The target is superoxide dismutase.

Target sequence: MSKSTFEVHWGKHHRTYVNNLNNQIQGKDLESKSLEEIVKATWNGGSPSPEFNNAAQSWNHKFFWHSMKPGGGGEPSGELKSAIEKDFGSIEDFKKEFSTAGATQFGSGWAWLVKDGDKLKVIKTPNAETPLASGAGVPLLTMDVWEHAYYLDVQNRRPDYIKTFLGELVNWDAVAERFASA

Starting minibinder: MSEISKPIKQFLIGNGLDYMIYDAEIQGDDSLLDKIQEFFSKEELKEILEEMEKEDEYKDNLNVEEFLKLIR

All structures and binding effects described here are computed estimates that only experiments could confirm.

The first design combined K6E and L32I. Binder Lys6, in helix 1, had no steady contact, while Leu32, in helix 3, packed on target Trp65. The pair gave a predicted gain and became the parent, the base for further swaps. The pose shifted: Ile32 lay against target Lys62 and His66, and binder Leu17 reached Trp65. Glu6 made no steady contact either, so repacking around position 32 was the likelier cause.

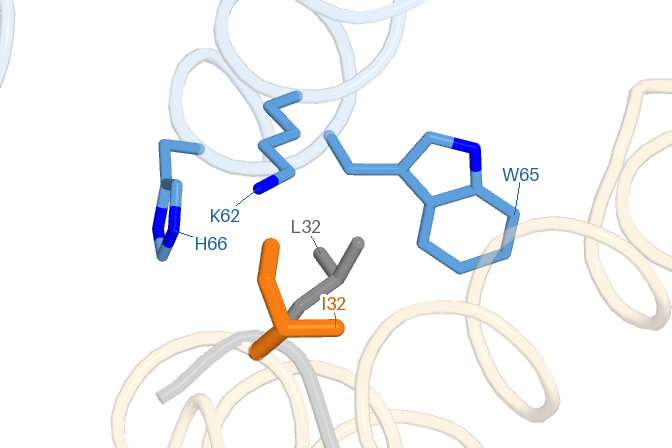
L32I beside target Lys62, Trp65 and His66, with the old side chain gray, the new one orange and target residues blue. These views use one predicted model apiece and draw its polar contacts as dashes; the text goes by what most predictions agree on, which may be fewer bonds.

D29P and E38D changed a loop aspartate that formed a salt bridge with target Lys62 and a helix 3 glutamate that rested on target Pro70. A large predicted loss followed, and no reliable pose emerged. Proline could not keep the salt bridge and may have strained the loop, while aspartate shortened the reach toward Pro70.

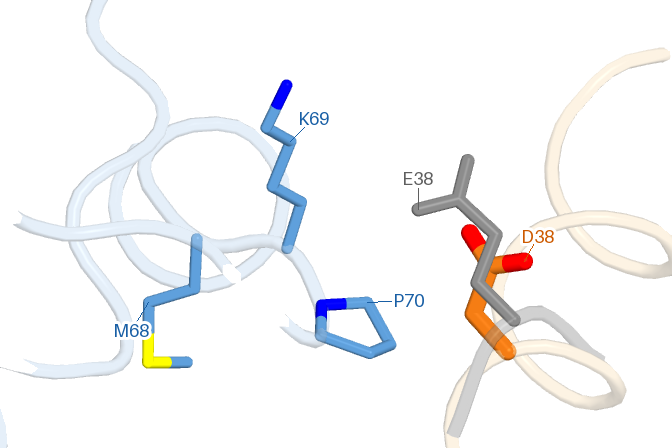
E38D overlaid on the parent's pose, near target Met68, Lys69 and Pro70.

P7I and E38Q replaced Pro7, which had no steady contact from helix 1, and Glu38, which touched target Pro70. This design was predicted to be harmful. Ile7 reached target Thr164 and Gln38 stayed on Pro70, but the binder shifted, pulling its Leu12 off target Met68 and its Ile13 off target Phe6. Those hydrophobic contacts may have outweighed the new ones.

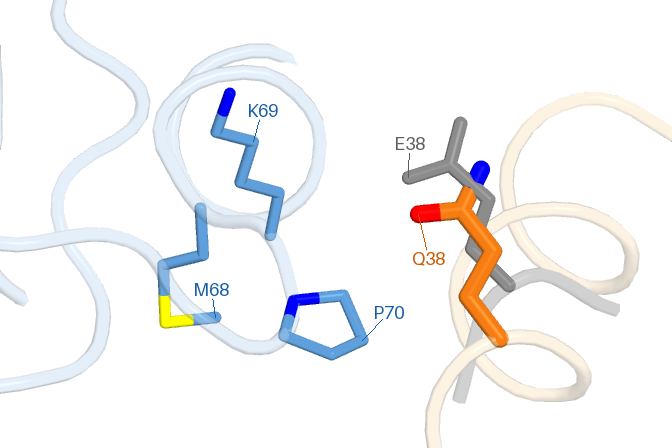
E38Q with target Met68, Lys69 and Pro70.

Next came Y19Q and I32Q. Binder Tyr19, in helix 2, packed on target Arg15, Tyr17, Val18, Ser58 and His61 and hydrogen-bonded to Ser58, while Ile32 touched target Lys62 and His66. The predicted loss was large, and the binder could not be placed with confidence. Flexible, polar glutamine was probably a poor substitute for the broad ring, the branched hydrocarbon, or both.

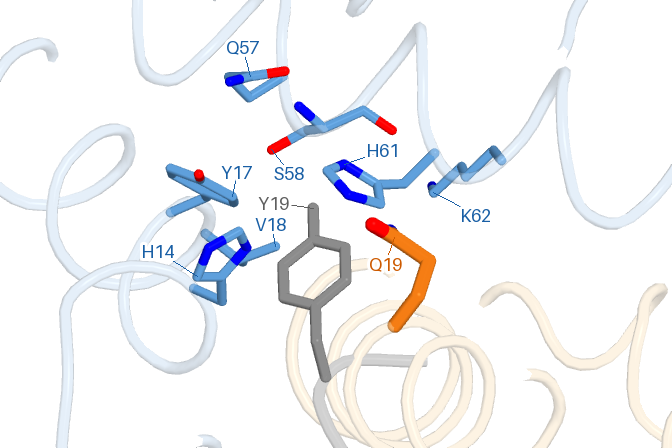
Y19Q overlaid on the parent's pose, among target residues including Tyr17, Val18, Ser58 and His61.

S2I and I8S altered the binder's N-terminal end, where Ser2 only grazed target Pro70 and Ile8, in helix 1, packed on target Thr164 and Leu169. The swaps were predicted to be helpful and were carried forward. Ile2 packed on Pro70, and Ser8 kept Leu169 while hydrogen-bonding to target Glu168, as binder Ser5 now did too. Binder Phe11 also reached target Met68 and Phe165. The smaller serine may have let helix 1 settle closer, though its share could not be separated from that of Ile2.

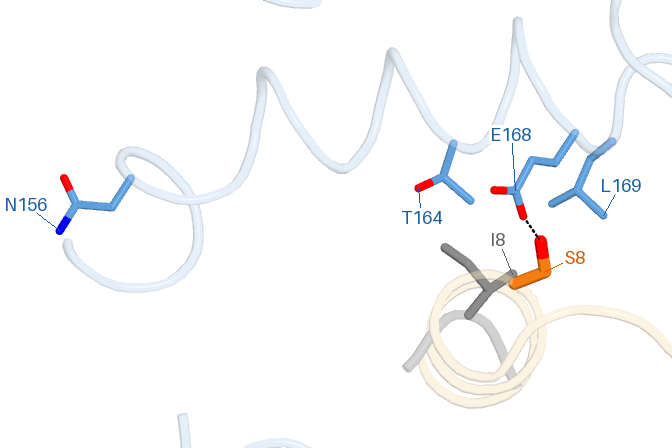
I8S with target Asn156, Thr164, Glu168 and Leu169.

L12I and M20Y involved two residues touching target Trp65: Leu12 in helix 1, which also met target Met68, and Met20 in helix 2, which also met target Lys62. Together they were predicted to be very harmful, leaving no dependable pose. A branch close to the backbone and a bulky ring may have crowded the tryptophan.

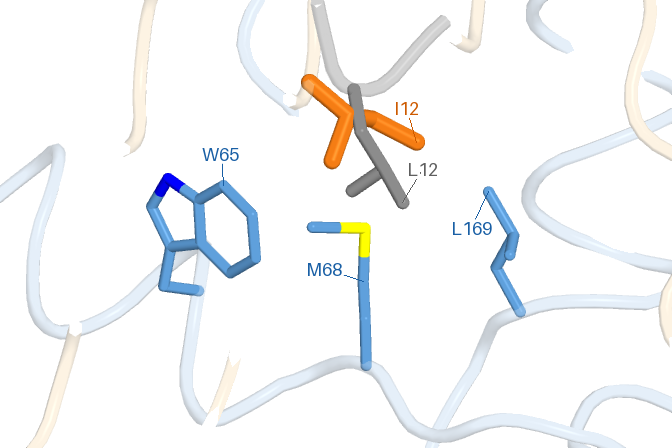
L12I beside target Trp65, Met68 and Leu169.

Another design joined N15P, D18A and E38Q. Asn15, in the loop after helix 1, packed on target Phe64 and hydrogen-bonded to target Trp65, Trp146 and Tyr161. Binder Asp18 touched target Trp10, and Glu38 touched target Pro70. The result was a predicted loss. In a shifted pose, Ala18 and Gln38 kept their partners, but Pro15 merely brushed target Glu147. Proline has no hydrogen-bond donor and restricts the backbone, which plausibly cost the loop its hold.

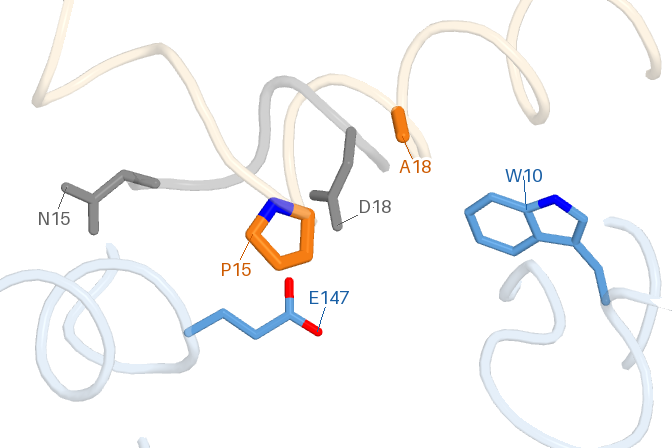
N15P and D18A near target Trp10 and Glu147, with the parent overlaid on the new pose.

L12I was then paired with Q27F. In the parent, Leu12 lay on target Trp65 and Met68, and Gln27, in helix 2, on target Val18. This combination was predicted to be harmful. Ile12 kept both partners and added target Leu169, and Phe27 stayed on Val18. However, binder Phe39 left Trp65 and binder Tyr19 left target Tyr17, suggesting that the new shapes disturbed neighboring packing.

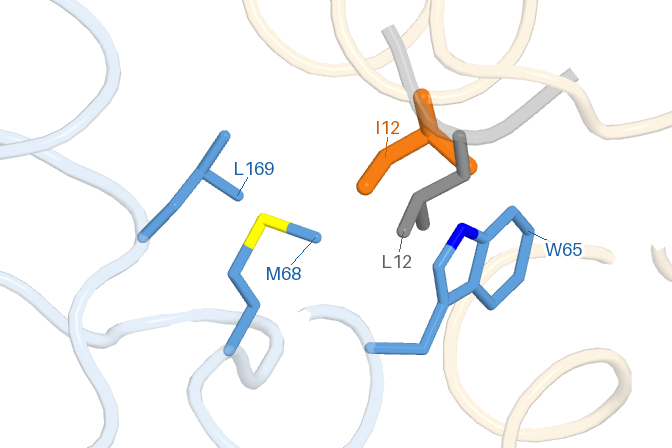
L12I with target Trp65, Met68 and Leu169.

Q10E, N15T and D23M were tried together. Binder Gln10 made glancing contact with target Phe6, Asn15 held target Phe64, Trp65, Trp146 and Tyr161, and Asp23, in helix 2, touched target Val18. A predicted gain made this design the new parent. Glu10 lay loosely by target Arg157 and Tyr161. Thr15 kept only Phe64 and the backbone hydrogen bond to Trp65, and Met23 spanned Val18 and target Ser58. Binder Tyr19 regained Val18, and binder Phe11 reached target Met143. Replacing a charge with methionine beside a valine probably helped, although no swap was tested alone.

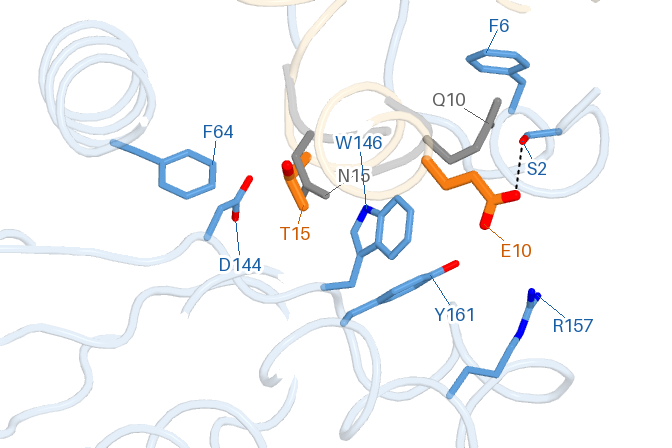
N15T and Q10E among target residues including Phe6, Phe64, Trp146, Arg157 and Tyr161.

L12M and Y22F changed Leu12, on target Trp65 and Met68, and Tyr22 in helix 2, which packed on target His14, Arg15 and Val18 and hydrogen-bonded to the backbone of target Gly11. The design showed a large predicted loss. Met12 kept its partners and added target Leu169, whereas Phe22 retained only Arg15. The missing hydroxyl may have been what held the ring in place.

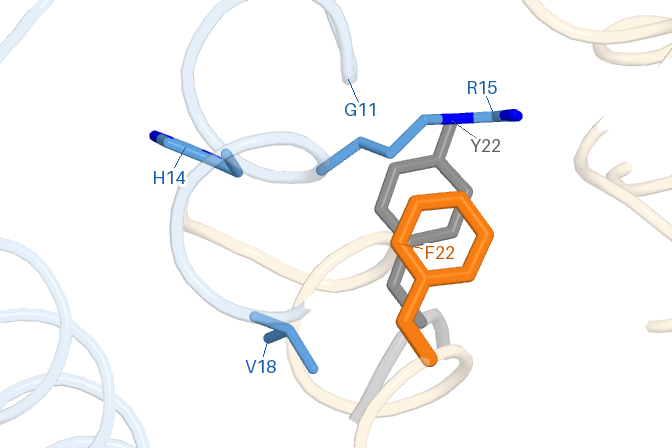
Y22F with target Gly11, His14, Arg15 and Val18.

E38D and E55L replaced Glu38, on target Pro70, and Glu55, a loop residue without a steady contact. They were predicted to be very harmful. Asp38 still touched Pro70 and Leu55 found no partner, but the pose shifted. Binder Met23 left target Val18, and binder Ser31 lost its backbone hydrogen bond to target His66. The swapped residues' own contacts did not explain the result.

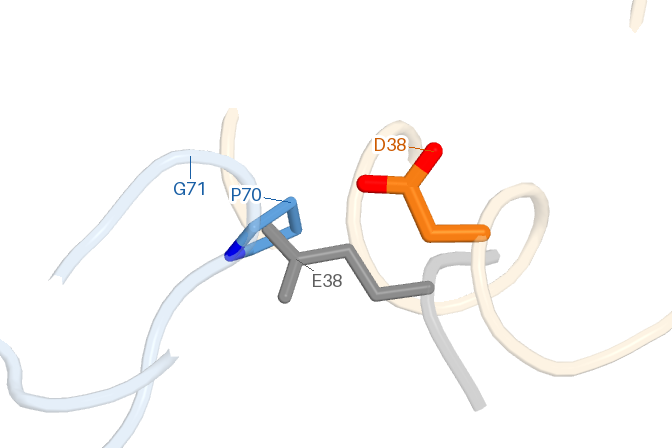
E38D near target Pro70 and Gly71, with the parent overlaid on the new pose.

D18Q and M23S both fell in helix 2, where Asp18 hydrogen-bonded to target His14 and Met23 packed on target Val18 and Ser58. The predicted loss was large. The binder adopted a different pose, with Gln18 on target His61 and Ser23 hardly reaching Ser58. Giving up both a polar anchor and hydrophobic cover probably let the helix move.

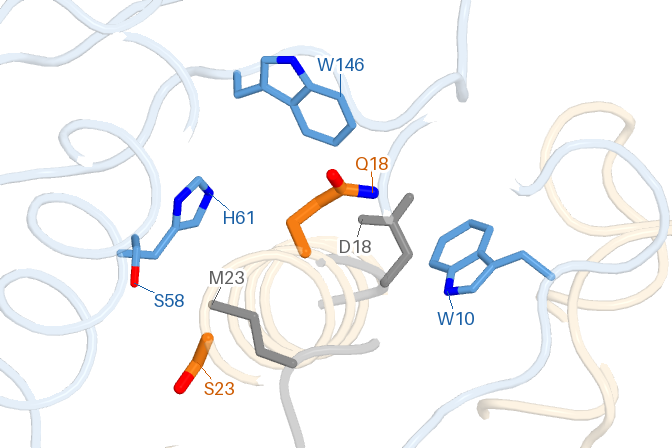
D18Q and M23S near target Trp10, Ser58, His61 and Trp146, with the parent overlaid on the new pose.

S5L, L12H and M20D replaced Ser5, hydrogen-bonded to target Glu168, Leu12, on target Trp65 and Met68, and Met20, also on Trp65. This set was predicted to be very harmful and yielded no trustworthy pose. Leucine could not supply the hydrogen bond, and histidine and aspartate likely suited the nonpolar patch poorly.

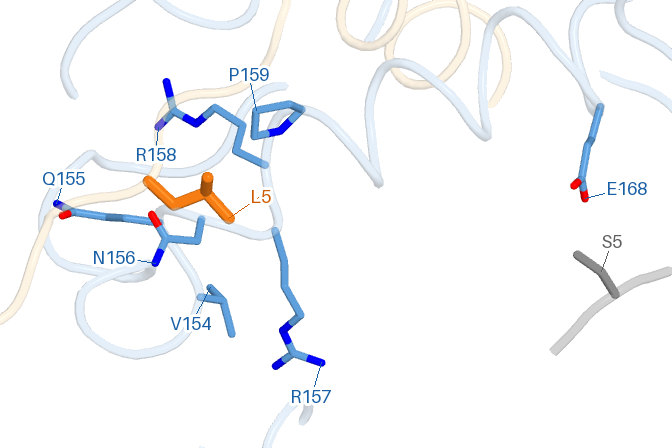
S5L overlaid on the parent's pose, near target residues including Asn156, Arg157 and Glu168.

L12N and I48Q exchanged Leu12, on target Trp65 and Met68, and Ile48, which just skimmed target Phe6 from helix 4. A large predicted loss resulted, with the binder's position left uncertain. Asparagine would put an amide in a hydrophobic site, and Gln48 may have weakened the binder's own packing.

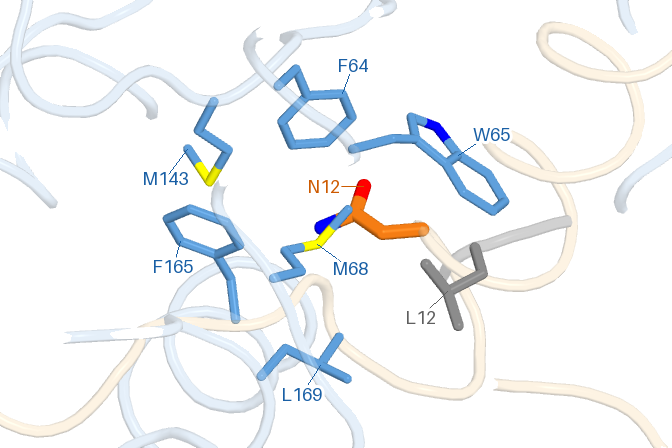
L12N overlaid on the parent's pose, among target residues including Phe64, Trp65, Met68 and Leu169.

T15D and Q27E changed Thr15, which touched target Phe64 and bonded through its backbone to target Trp65, and Gln27, which lay on target Val18. The pair was predicted to be very harmful. Asp15 kept those contacts and added a hydrogen bond to target Tyr161, but it sat close to the like charge of target Asp144. Glu27 lost Val18. Repulsion and lost packing probably outweighed the new bond.

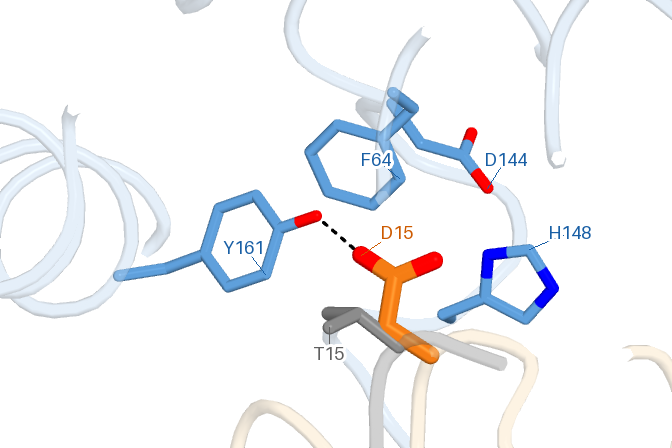
T15D with target Phe64, Asp144, His148 and Tyr161.

The best design carried S2I, K6E, I8S, Q10E, N15T, D23M and L32I. It showed a large predicted gain over the start, with a confidently modelled interface.

Final sequence: MIEISEPSKEFLIGTGLDYMIYMAEIQGDDSILDKIQEFFSKEELKEILEEMEKEDEYKDNLNVEEFLKLIR

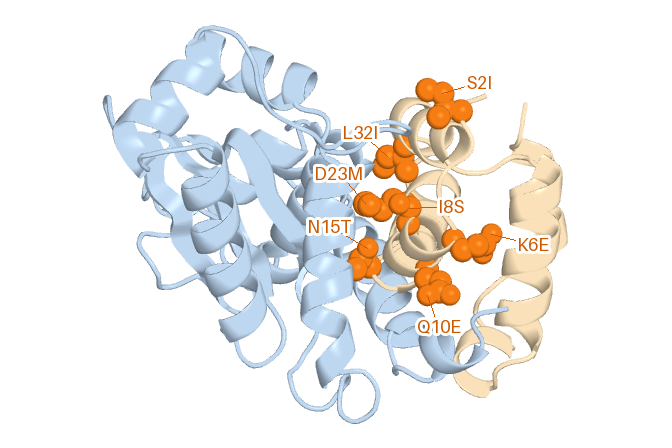
The final complex, with the target pale blue, the binder pale orange and side chains that differ from the start as orange spheres.

Overall, the predictions favored hydrophobic cover for the target patch around Phe64, Trp65 and Met68, supplied by binder Phe11, Leu12, Leu17, Met20 and Phe39. Every design that replaced Leu12 fared worse, though each also carried other swaps. Along the target surface from Gly11 to Val18 and around Ser58, they favored tyrosines at binder positions 19 and 22, able both to pack and to hydrogen-bond, with Met23 on Val18 and Asp18 bonded to His14.

At the edges, the favored binder had serines at 5 and 8 facing target Glu168, Ile2 and Glu38 on target Pro70, and Asp29 and Ile32 against target Lys62. Position 15 did best with a small, neutral residue that kept the backbone bond to target Trp65. The predictions argued against proline or a negative charge there, polar replacements at 12 and 20, and loss of the Tyr22 hydroxyl.